Client: The target is the CRISPR type III-B/RAMP module-associated protein Cmr5 from a Chloroflexota bacterium.

Target sequence: MNNLDKRAAQTAQKIVAQTLESKSSEVDNLATKALGVLQAQGVYAATLFLYSRTGKADKAIAPVIRGELLNLVPPLAPGATAPADEAQAALSFVTEHIAGDLDTLLLVKQVWEQTLIYVRYGAKARG

Starting binder: DENEEAFDELVERLGKFERLLEIFLEEIEKTGGDPEERRRIVRSFLKIALKLPEGFEKKAEKIIEKVDEEALELVEIAMEVLLEIIEKYAELL

Structure prediction before any mutation:
């Protein structure tokens, strides 16, 4: 086990540090919504959700969250390289490297979930 | 925002597809590698999964009437991904 909890916490710290120009409440809100989508509907849905926000605040924050979530995957999926920050590349990456194996799919859901929880805590602590 | 509402509907549909995929993967593991059982499960999955793109396309047609041209590309990408997923899992046969 590669200490997924530690990786989630470190990734959340990167997200919080990269979103300092956004209000902490806006980071918390988007992370909360993404977490809800992930828990209710899974990895594909959470990915599409983070590519489909239209509000100004969300557009500043979503690329940071989705980029760091996708960066968590290559250590869990041999041969994977993080995709370009484009919806098609990211969704195809989920198909190719995450959703082909149940263990990988469940690990990614788990580490993304924990990361988003820590983002909420980090955003609240920051502001 | 009308675009976000349309995308939230697509998000829900991808979630249903992913739940079906999880069930499929669980059933494949239960076969223990038996080729005949695996083929039977994949055929059952494909019958169900191929209907999801059709329902998705019908919703997309309604969504296309509501979204601007930039949002239309994301709808098309989501549809292509559904087909890509189906093809990937058919290859597990």
């Amino acid at each position: 086990m590669n200490n997924l909890d530690k990786r989630a916490a470190q990734t959340a710290q990167k997200i919080v540090a990269q979103t300092l120009e956004s209000k902490s409440s806006e980071v918390d809100n988007l992370a909360t919504k993404a977490l809800g989508v992930l828990q209710a509907q899974g990895v594909y849905a959470a990915t599409l959700f983070l590519y489909s926000r239209t509000g100004k605040a969300d557009k500043a924050i979503a690329p940071v969250i989705r980029g760091e979530l996708l960066n968590l995957v290559p250590p869990l999926a041999p041969g994977a390289t993080a995709p370009a920050d484009e919806a098609q590349a990211a969704l195809s990456f989920v198909t190719e490297h995450i959703a082909g194996d149940l263990d990988t799919l469940l690990l990614v859901k788990q580490v993304w979930e924990q990361t988003l929880i820590y983002v909420r805590y980090g955003a609240k602590a920051r502001g | 925002d009308e675009n976000e509402e349309a995308f939230d509907e697509l998000v829900e549909r991808l979630g249903k597809f992913e739940r079906l995929l999880e069930i499929f993967l669980e059933e494949i593991e239960k076969t223990g590698g038996d080729p005949e059982e695996r083929r039977r499960i994949v055929r059952s999955f494909l019958k169900i999964a191929l209907k999801l793109p059709e329902g998705f396309e019908k919703k997309a047609e309604k969504i296309i009437e509501k979204v601007d041209e930039e949002a239309l590309e994301l709808v098309e990408i989501a549809m292509e991904v559904l087909l890509e997923i189906i093809e990937k899992y058919a290859e597990l046969l």

Consultant: All structures and binding effects here are computed, not measured, and may be mistaken.

Client: Val81, in the binder's third helix, rests against the target's Tyr44 and Leu91. How does p.Val81His look for binding?

Consultant: Very poor; predicted binding deteriorates sharply. No reliable bound arrangement emerges, so there are no new contacts to read. The larger, polar ring may be hard to accommodate in this design.

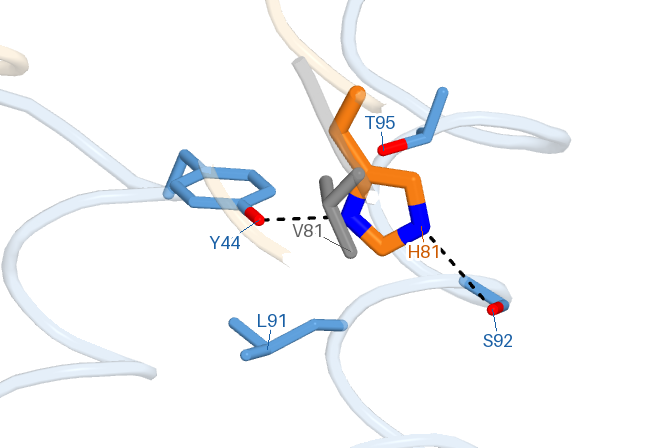
The binder's p.Val81His site, with the old side chain gray, the new one orange, and target residues Tyr44, Leu91, Ser92 and Thr95 blue. Dashes in these pictures mark polar contacts in a single prediction; only those that persist from model to model count as bonds in the text.

Client: Glu29, in the binder's first helix, touches the target's Leu102 and sits near its like-charged Asp103. Can I order p.Glu29Arg without worrying about losing binding?

Consultant: Yes, predicted binding holds steady, though the starting design remains the incumbent. Arginine keeps the Leu102 contact and forms a salt bridge with Asp103. That pair may be too exposed to water to add much.

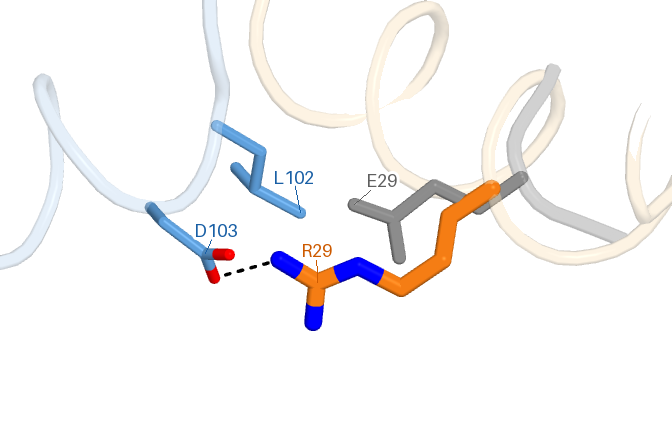
p.Glu29Arg with target residues Leu102 and Asp103.

Client: The binder's Lys88, in helix three, only grazes the target's Thr95 and Glu96. Should p.Lys88Tyr go into affinity maturation?

Consultant: No; it is predicted to undermine binding severely, and the complex has no dependable placement. Lysine's faint contacts don't explain that, though a rigid aromatic ring may suit this edge less than a flexible, charged chain.

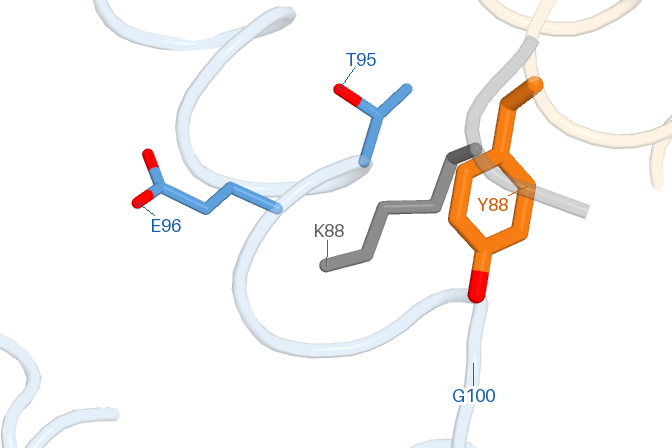
p.Lys88Tyr with target residues Thr95, Glu96 and Gly100.

Client: Back to the binder's Glu29, beside the target's Leu102 and Asp103. How would p.Glu29Met change the interaction?

Consultant: It would weaken it greatly in the model. Methionine hardly reaches Leu102. Since glutamate and arginine both maintain that contact and fare alike, the position may favor a long, water-friendly side chain of either charge.

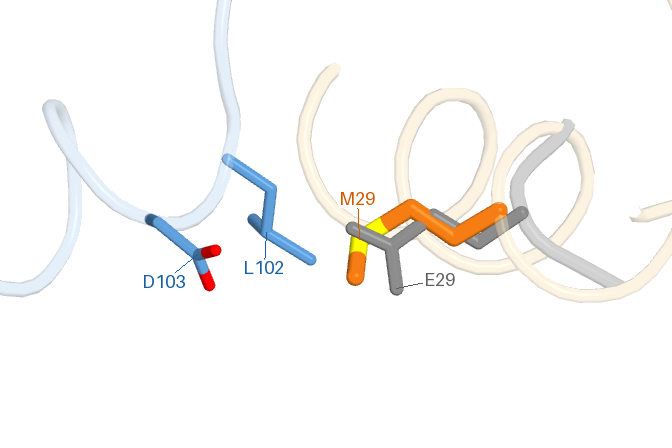
p.Glu29Met with target residues Leu102 and Asp103.

Client: Leu82, in the binder's third helix, has no lasting contact with the target. How does p.Leu82Met look?

Consultant: Promising: predicted binding improves, and this becomes the incumbent. Methionine makes no lasting contact either, although the binder's Phe7 now meets the target's Thr54. The effect is presumably indirect, perhaps a flexible side chain letting the binder's helices settle differently.

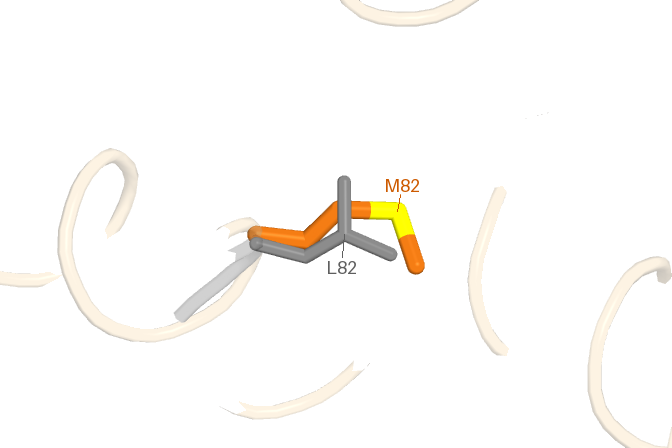
The p.Leu82Met site, with no target residue near enough to draw.

Client: The binder's Leu14, in helix one, lies against the target's Tyr44 and Leu48. Is p.Leu14Ser safe to order on top of Met82?

Consultant: No, predicted binding drops steeply. Serine touches only Tyr44, and the binder's Glu80 and Glu84 lose hydrogen bonds to the target's Gln88 and Ser92. A small polar group probably leaves this hydrophobic patch underfilled, disturbing helix three too.

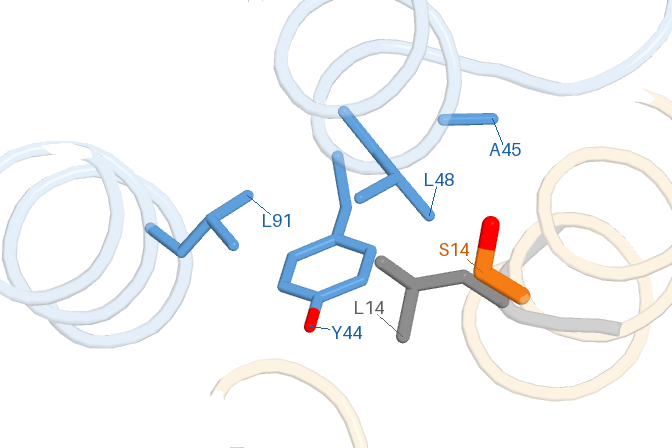
p.Leu14Ser with target residues Tyr44, Ala45, Leu48 and Leu91.

Client: In helix three, the binder's Glu84 hydrogen-bonds to the target's Ser92 and leans on Thr95. Should p.Glu84Ser go into affinity maturation?

Consultant: No; it seems to undermine predicted binding. Serine loses the hydrogen bond and just brushes Thr95, probably because it is too short to span the gap.

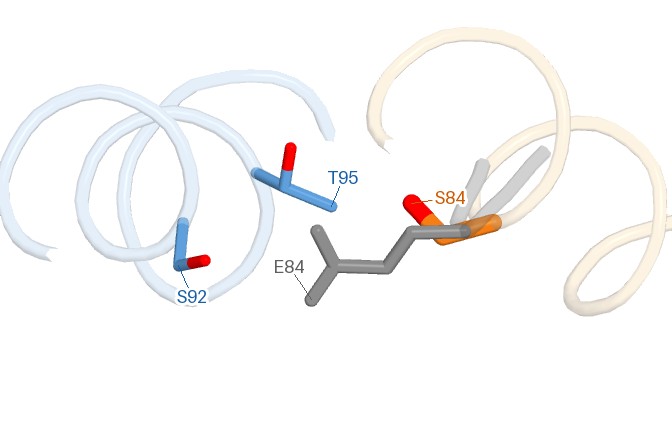
p.Glu84Ser with target residues Ser92 and Thr95.

Client: The binder's Glu22, in helix one, contacts the target's Leu105 and forms a salt bridge with Lys109. How would p.Glu22Asp change the interaction?

Consultant: It is predicted to weaken it considerably. Aspartate keeps the salt bridge but loses Leu105. Charge alone appears insufficient: glutamate's extra methylene probably supplies both reach and a nonpolar surface for the leucine.

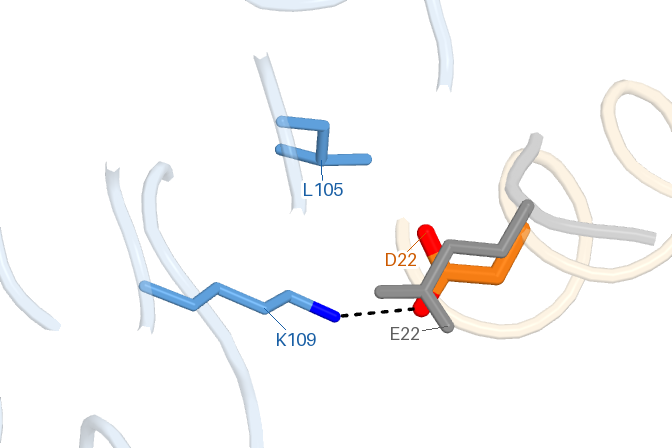
p.Glu22Asp with target residues Leu105 and Lys109.

Client: Returning to the binder's Glu84, which engages the target's Ser92 and Thr95, how does p.Glu84Lys look?

Consultant: Poor; computed binding deteriorates. Lysine only skims Ser92, and the binder's Phe7 leaves the target's Thr54. Taken with the serine result, this suggests the position needs both length and a hydrogen-bond acceptor in this incumbent.

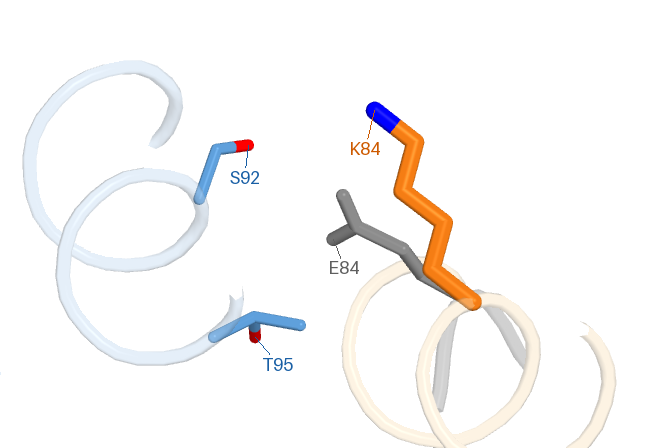
p.Glu84Lys with target residues Ser92 and Thr95.

Client: Ile77, in the binder's third helix, sits against the target's Ala87 and Gln88. Can I order p.Ile77Leu without losing binding?

Consultant: No, binding is expected to drop. Leucine keeps both contacts and adds the target's Leu91, but the binder's Glu80 loses its hydrogen bond to Gln88. The different branching may shift the helix enough to outweigh the added contact.

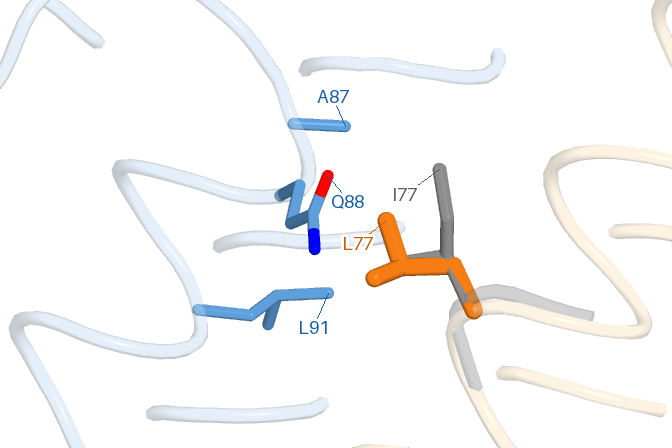
p.Ile77Leu with target residues Ala87, Gln88 and Leu91.

Client: The binder's Val11, in helix one, nestles among the target's Ala45, Leu48 and Phe49. Does p.Val11Ile belong in affinity maturation?

Consultant: No; the prediction is for weaker binding. Isoleucine touches the same residues, while the binder's Glu4 replaces its Phe7 against the target's Thr54. The site may already be full, so that extra bulk nudges the helix.

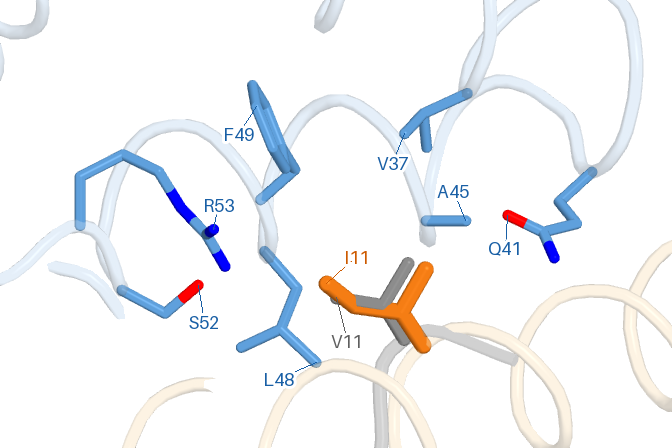
p.Val11Ile with target residues including Ala45, Leu48 and Phe49.

Client: Asp8, in the same binder helix, forms a salt bridge with the target's Arg53. How would p.Asp8Tyr change the interaction?

Consultant: It would weaken it substantially, by prediction. Tyrosine gives up the bridge and lies against the target's Phe49. Some packing appears further along the helix, but the binder's Glu4 loses its packing against Arg53 and its hydrogen bonds to the target's Thr54. That polar network probably matters more than the added hydrophobic contact.

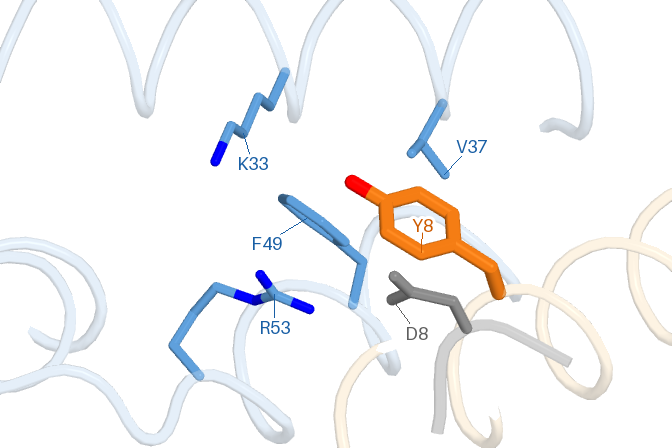
p.Asp8Tyr with target residues including Phe49 and Arg53.

Client: The binder's Glu18, in helix one, fits against the target's Gly42, Val43 and Tyr44, hydrogen-bonds to the backbone of the latter two, and pairs with Lys109. How does p.Glu18Gln look?

Consultant: Very poor; modelled binding falls a long way. Glutamine retains the backbone bonds but packs only against Gly42, and both it and the binder's Glu22 lack a salt bridge to Lys109. The negative charge probably counts twice, attracting the lysine and complementing exposed backbone NH groups where a target helix begins.

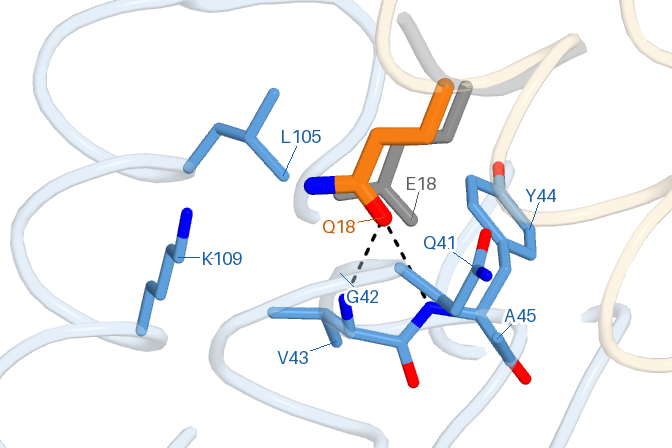
p.Glu18Gln with target residues including Gly42, Val43, Tyr44 and Lys109.

Client: Early in helix one, the binder's Glu4 packs and pairs with the target's Arg53, hydrogen-bonds to Thr54's side chain and backbone, and lies near the like-charged Asp58. Can I safely order p.Glu4Asp?

Consultant: No, predicted binding declines. Aspartate preserves those interactions, but the binder's Asp1 and Phe7 lose their hold on Thr54, while new contacts form with the target's Gln41 and Tyr51. Keeping the same bonds with a shorter chain may pull the binder into a less favorable position.

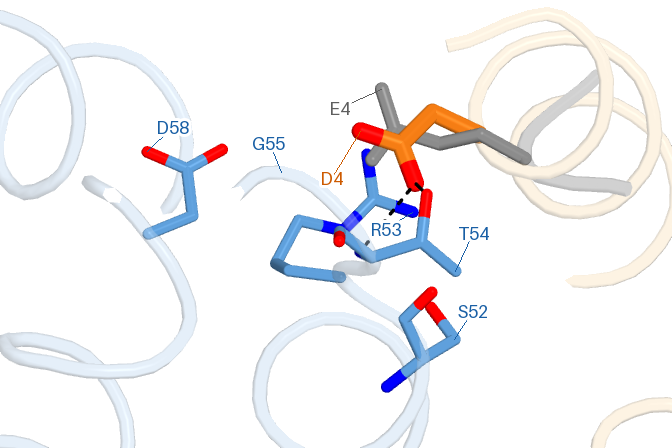
p.Glu4Asp with target residues including Arg53, Thr54 and Asp58.

Client: The binder's Val81 still rests on the target's Tyr44 and Leu91. With Met82 in place, should p.Val81His go into affinity maturation?

Consultant: Yes; it seems to boost predicted binding, and this is the new incumbent. Histidine keeps both contacts, extends to the target's Ser92 and Thr95, and hydrogen-bonds to Tyr44, Ser92 and Thr95. The binder's Glu18 also gains a backbone bond to the target's Ala45, though some hydrophobic contacts along helix one are lost.

The ring plausibly suits a site lined with hydroxyl groups. Only p.Leu82Met separates this from the first round, so the neighboring methionine may let histidine seat itself, though the contacts don't show how.

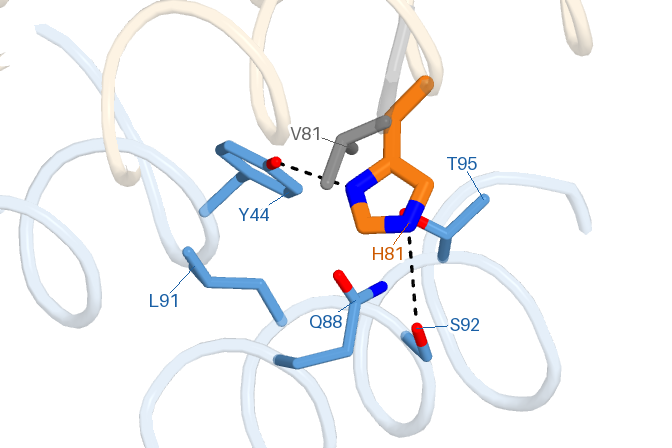
p.Val81His with target residues Tyr44, Gln88, Leu91, Ser92 and Thr95.

Client: Ala71, in the binder's third helix, makes no consistent target contact. How would p.Ala71Tyr change the interaction, alongside His81 and Met82?

Consultant: It is expected to weaken it. Tyrosine reaches the target's Thr54 and hydrogen-bonds to Lys59, but the binder's Glu18 loses its packing against the target's Val43 and Tyr44 and its bond to Ala45. The bulky ring may tilt the binder, gaining at the rim and losing at the center.

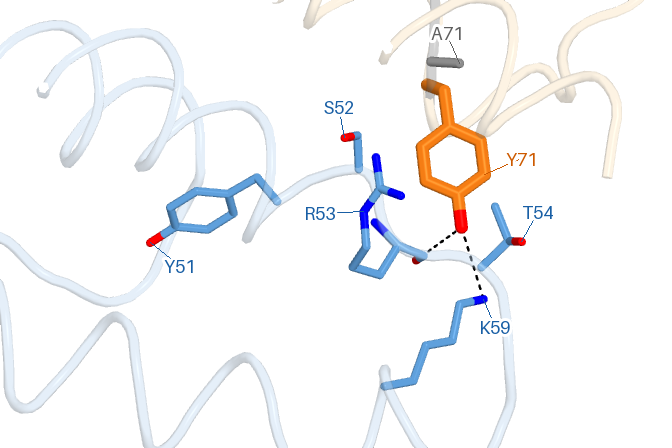
p.Ala71Tyr with target residues including Thr54 and Lys59.

Client: The binder's Leu21, in helix one, touches the target's Ala99. How does p.Leu21His look?

Consultant: Very poor; predicted binding deteriorates markedly. Histidine still touches Ala99, but the binder's His81 loses its hydrogen bond to the target's Tyr44 and its contact with Leu91, and the binder's Glu18 slips off the target's Val43. A polar ring here probably disturbs the packing that positions both residues.

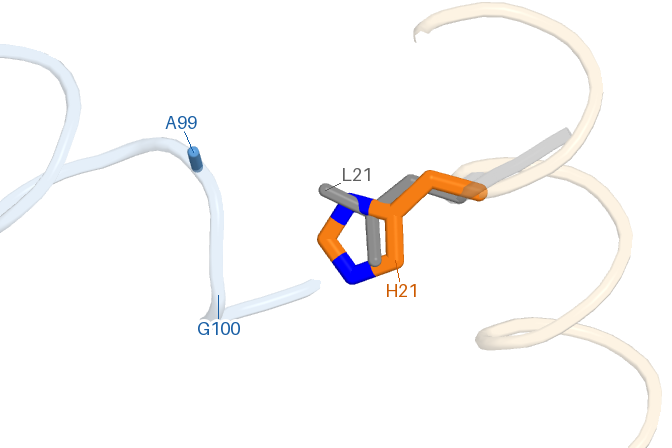
p.Leu21His with target residues Ala99 and Gly100.

Client: Which design comes out best overall?

Consultant: The one carrying p.Leu82Met and p.Val81His. It is predicted to bind far better than the start, with a confidently modelled interface.

Final binder: DENEEAFDELVERLGKFERLLEIFLEEIEKTGGDPEERRRIVRSFLKIALKLPEGFEKKAEKIIEKVDEEALELVEIAMEHMLEIIEKYAELL

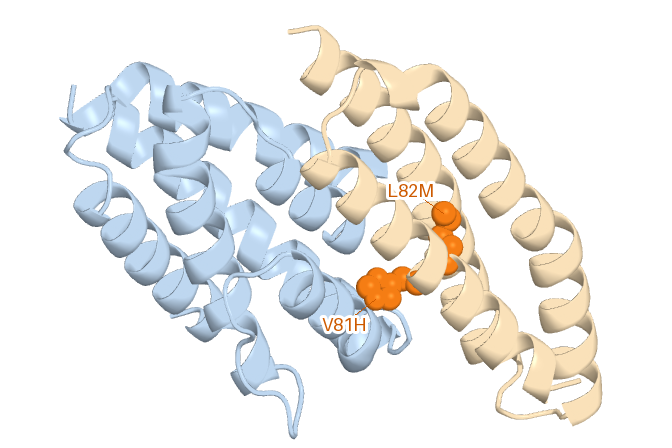
The whole final complex, with the target pale blue, the binder pale orange, and side chains that differ from the start as orange spheres.

Client: What does this target want from a binder?

Consultant: The predictions favor a closely fitted hydrophobic center with acidic anchors along helix one. The binder's Val11 and Leu14 cover the target's patch around Tyr44, Ala45 and Leu48, while its Leu21 meets the target's Ala99. The binder's Glu4 and Asp8 hold the target's Arg53, its Glu18 grips the backbone of target residues 43 to 45, and its Glu22 spans the target's Leu105 and Lys109.

On the binder's third helix, they favor Ile77 against the target's Ala87 and Gln88, and His81 among the target's Tyr44, Ser92 and Thr95, but only with Met82 beside it. Glutamate is preferred at binder position 84 while Val81 is present, although it makes no steady contact in the final complex. Binder position 29 tolerates either charge.

The predictions argue against shortening the binder's Glu4 or Glu22, neutralizing Asp8 or Glu18, enlarging Val11, and making Leu14 or Leu21 polar. They also disfavor methionine at 29, leucine at 77 and tyrosine at 71 or 88. A new contact is best weighed against what it displaces elsewhere, and a mutation's predicted effect can reverse when its neighbor changes.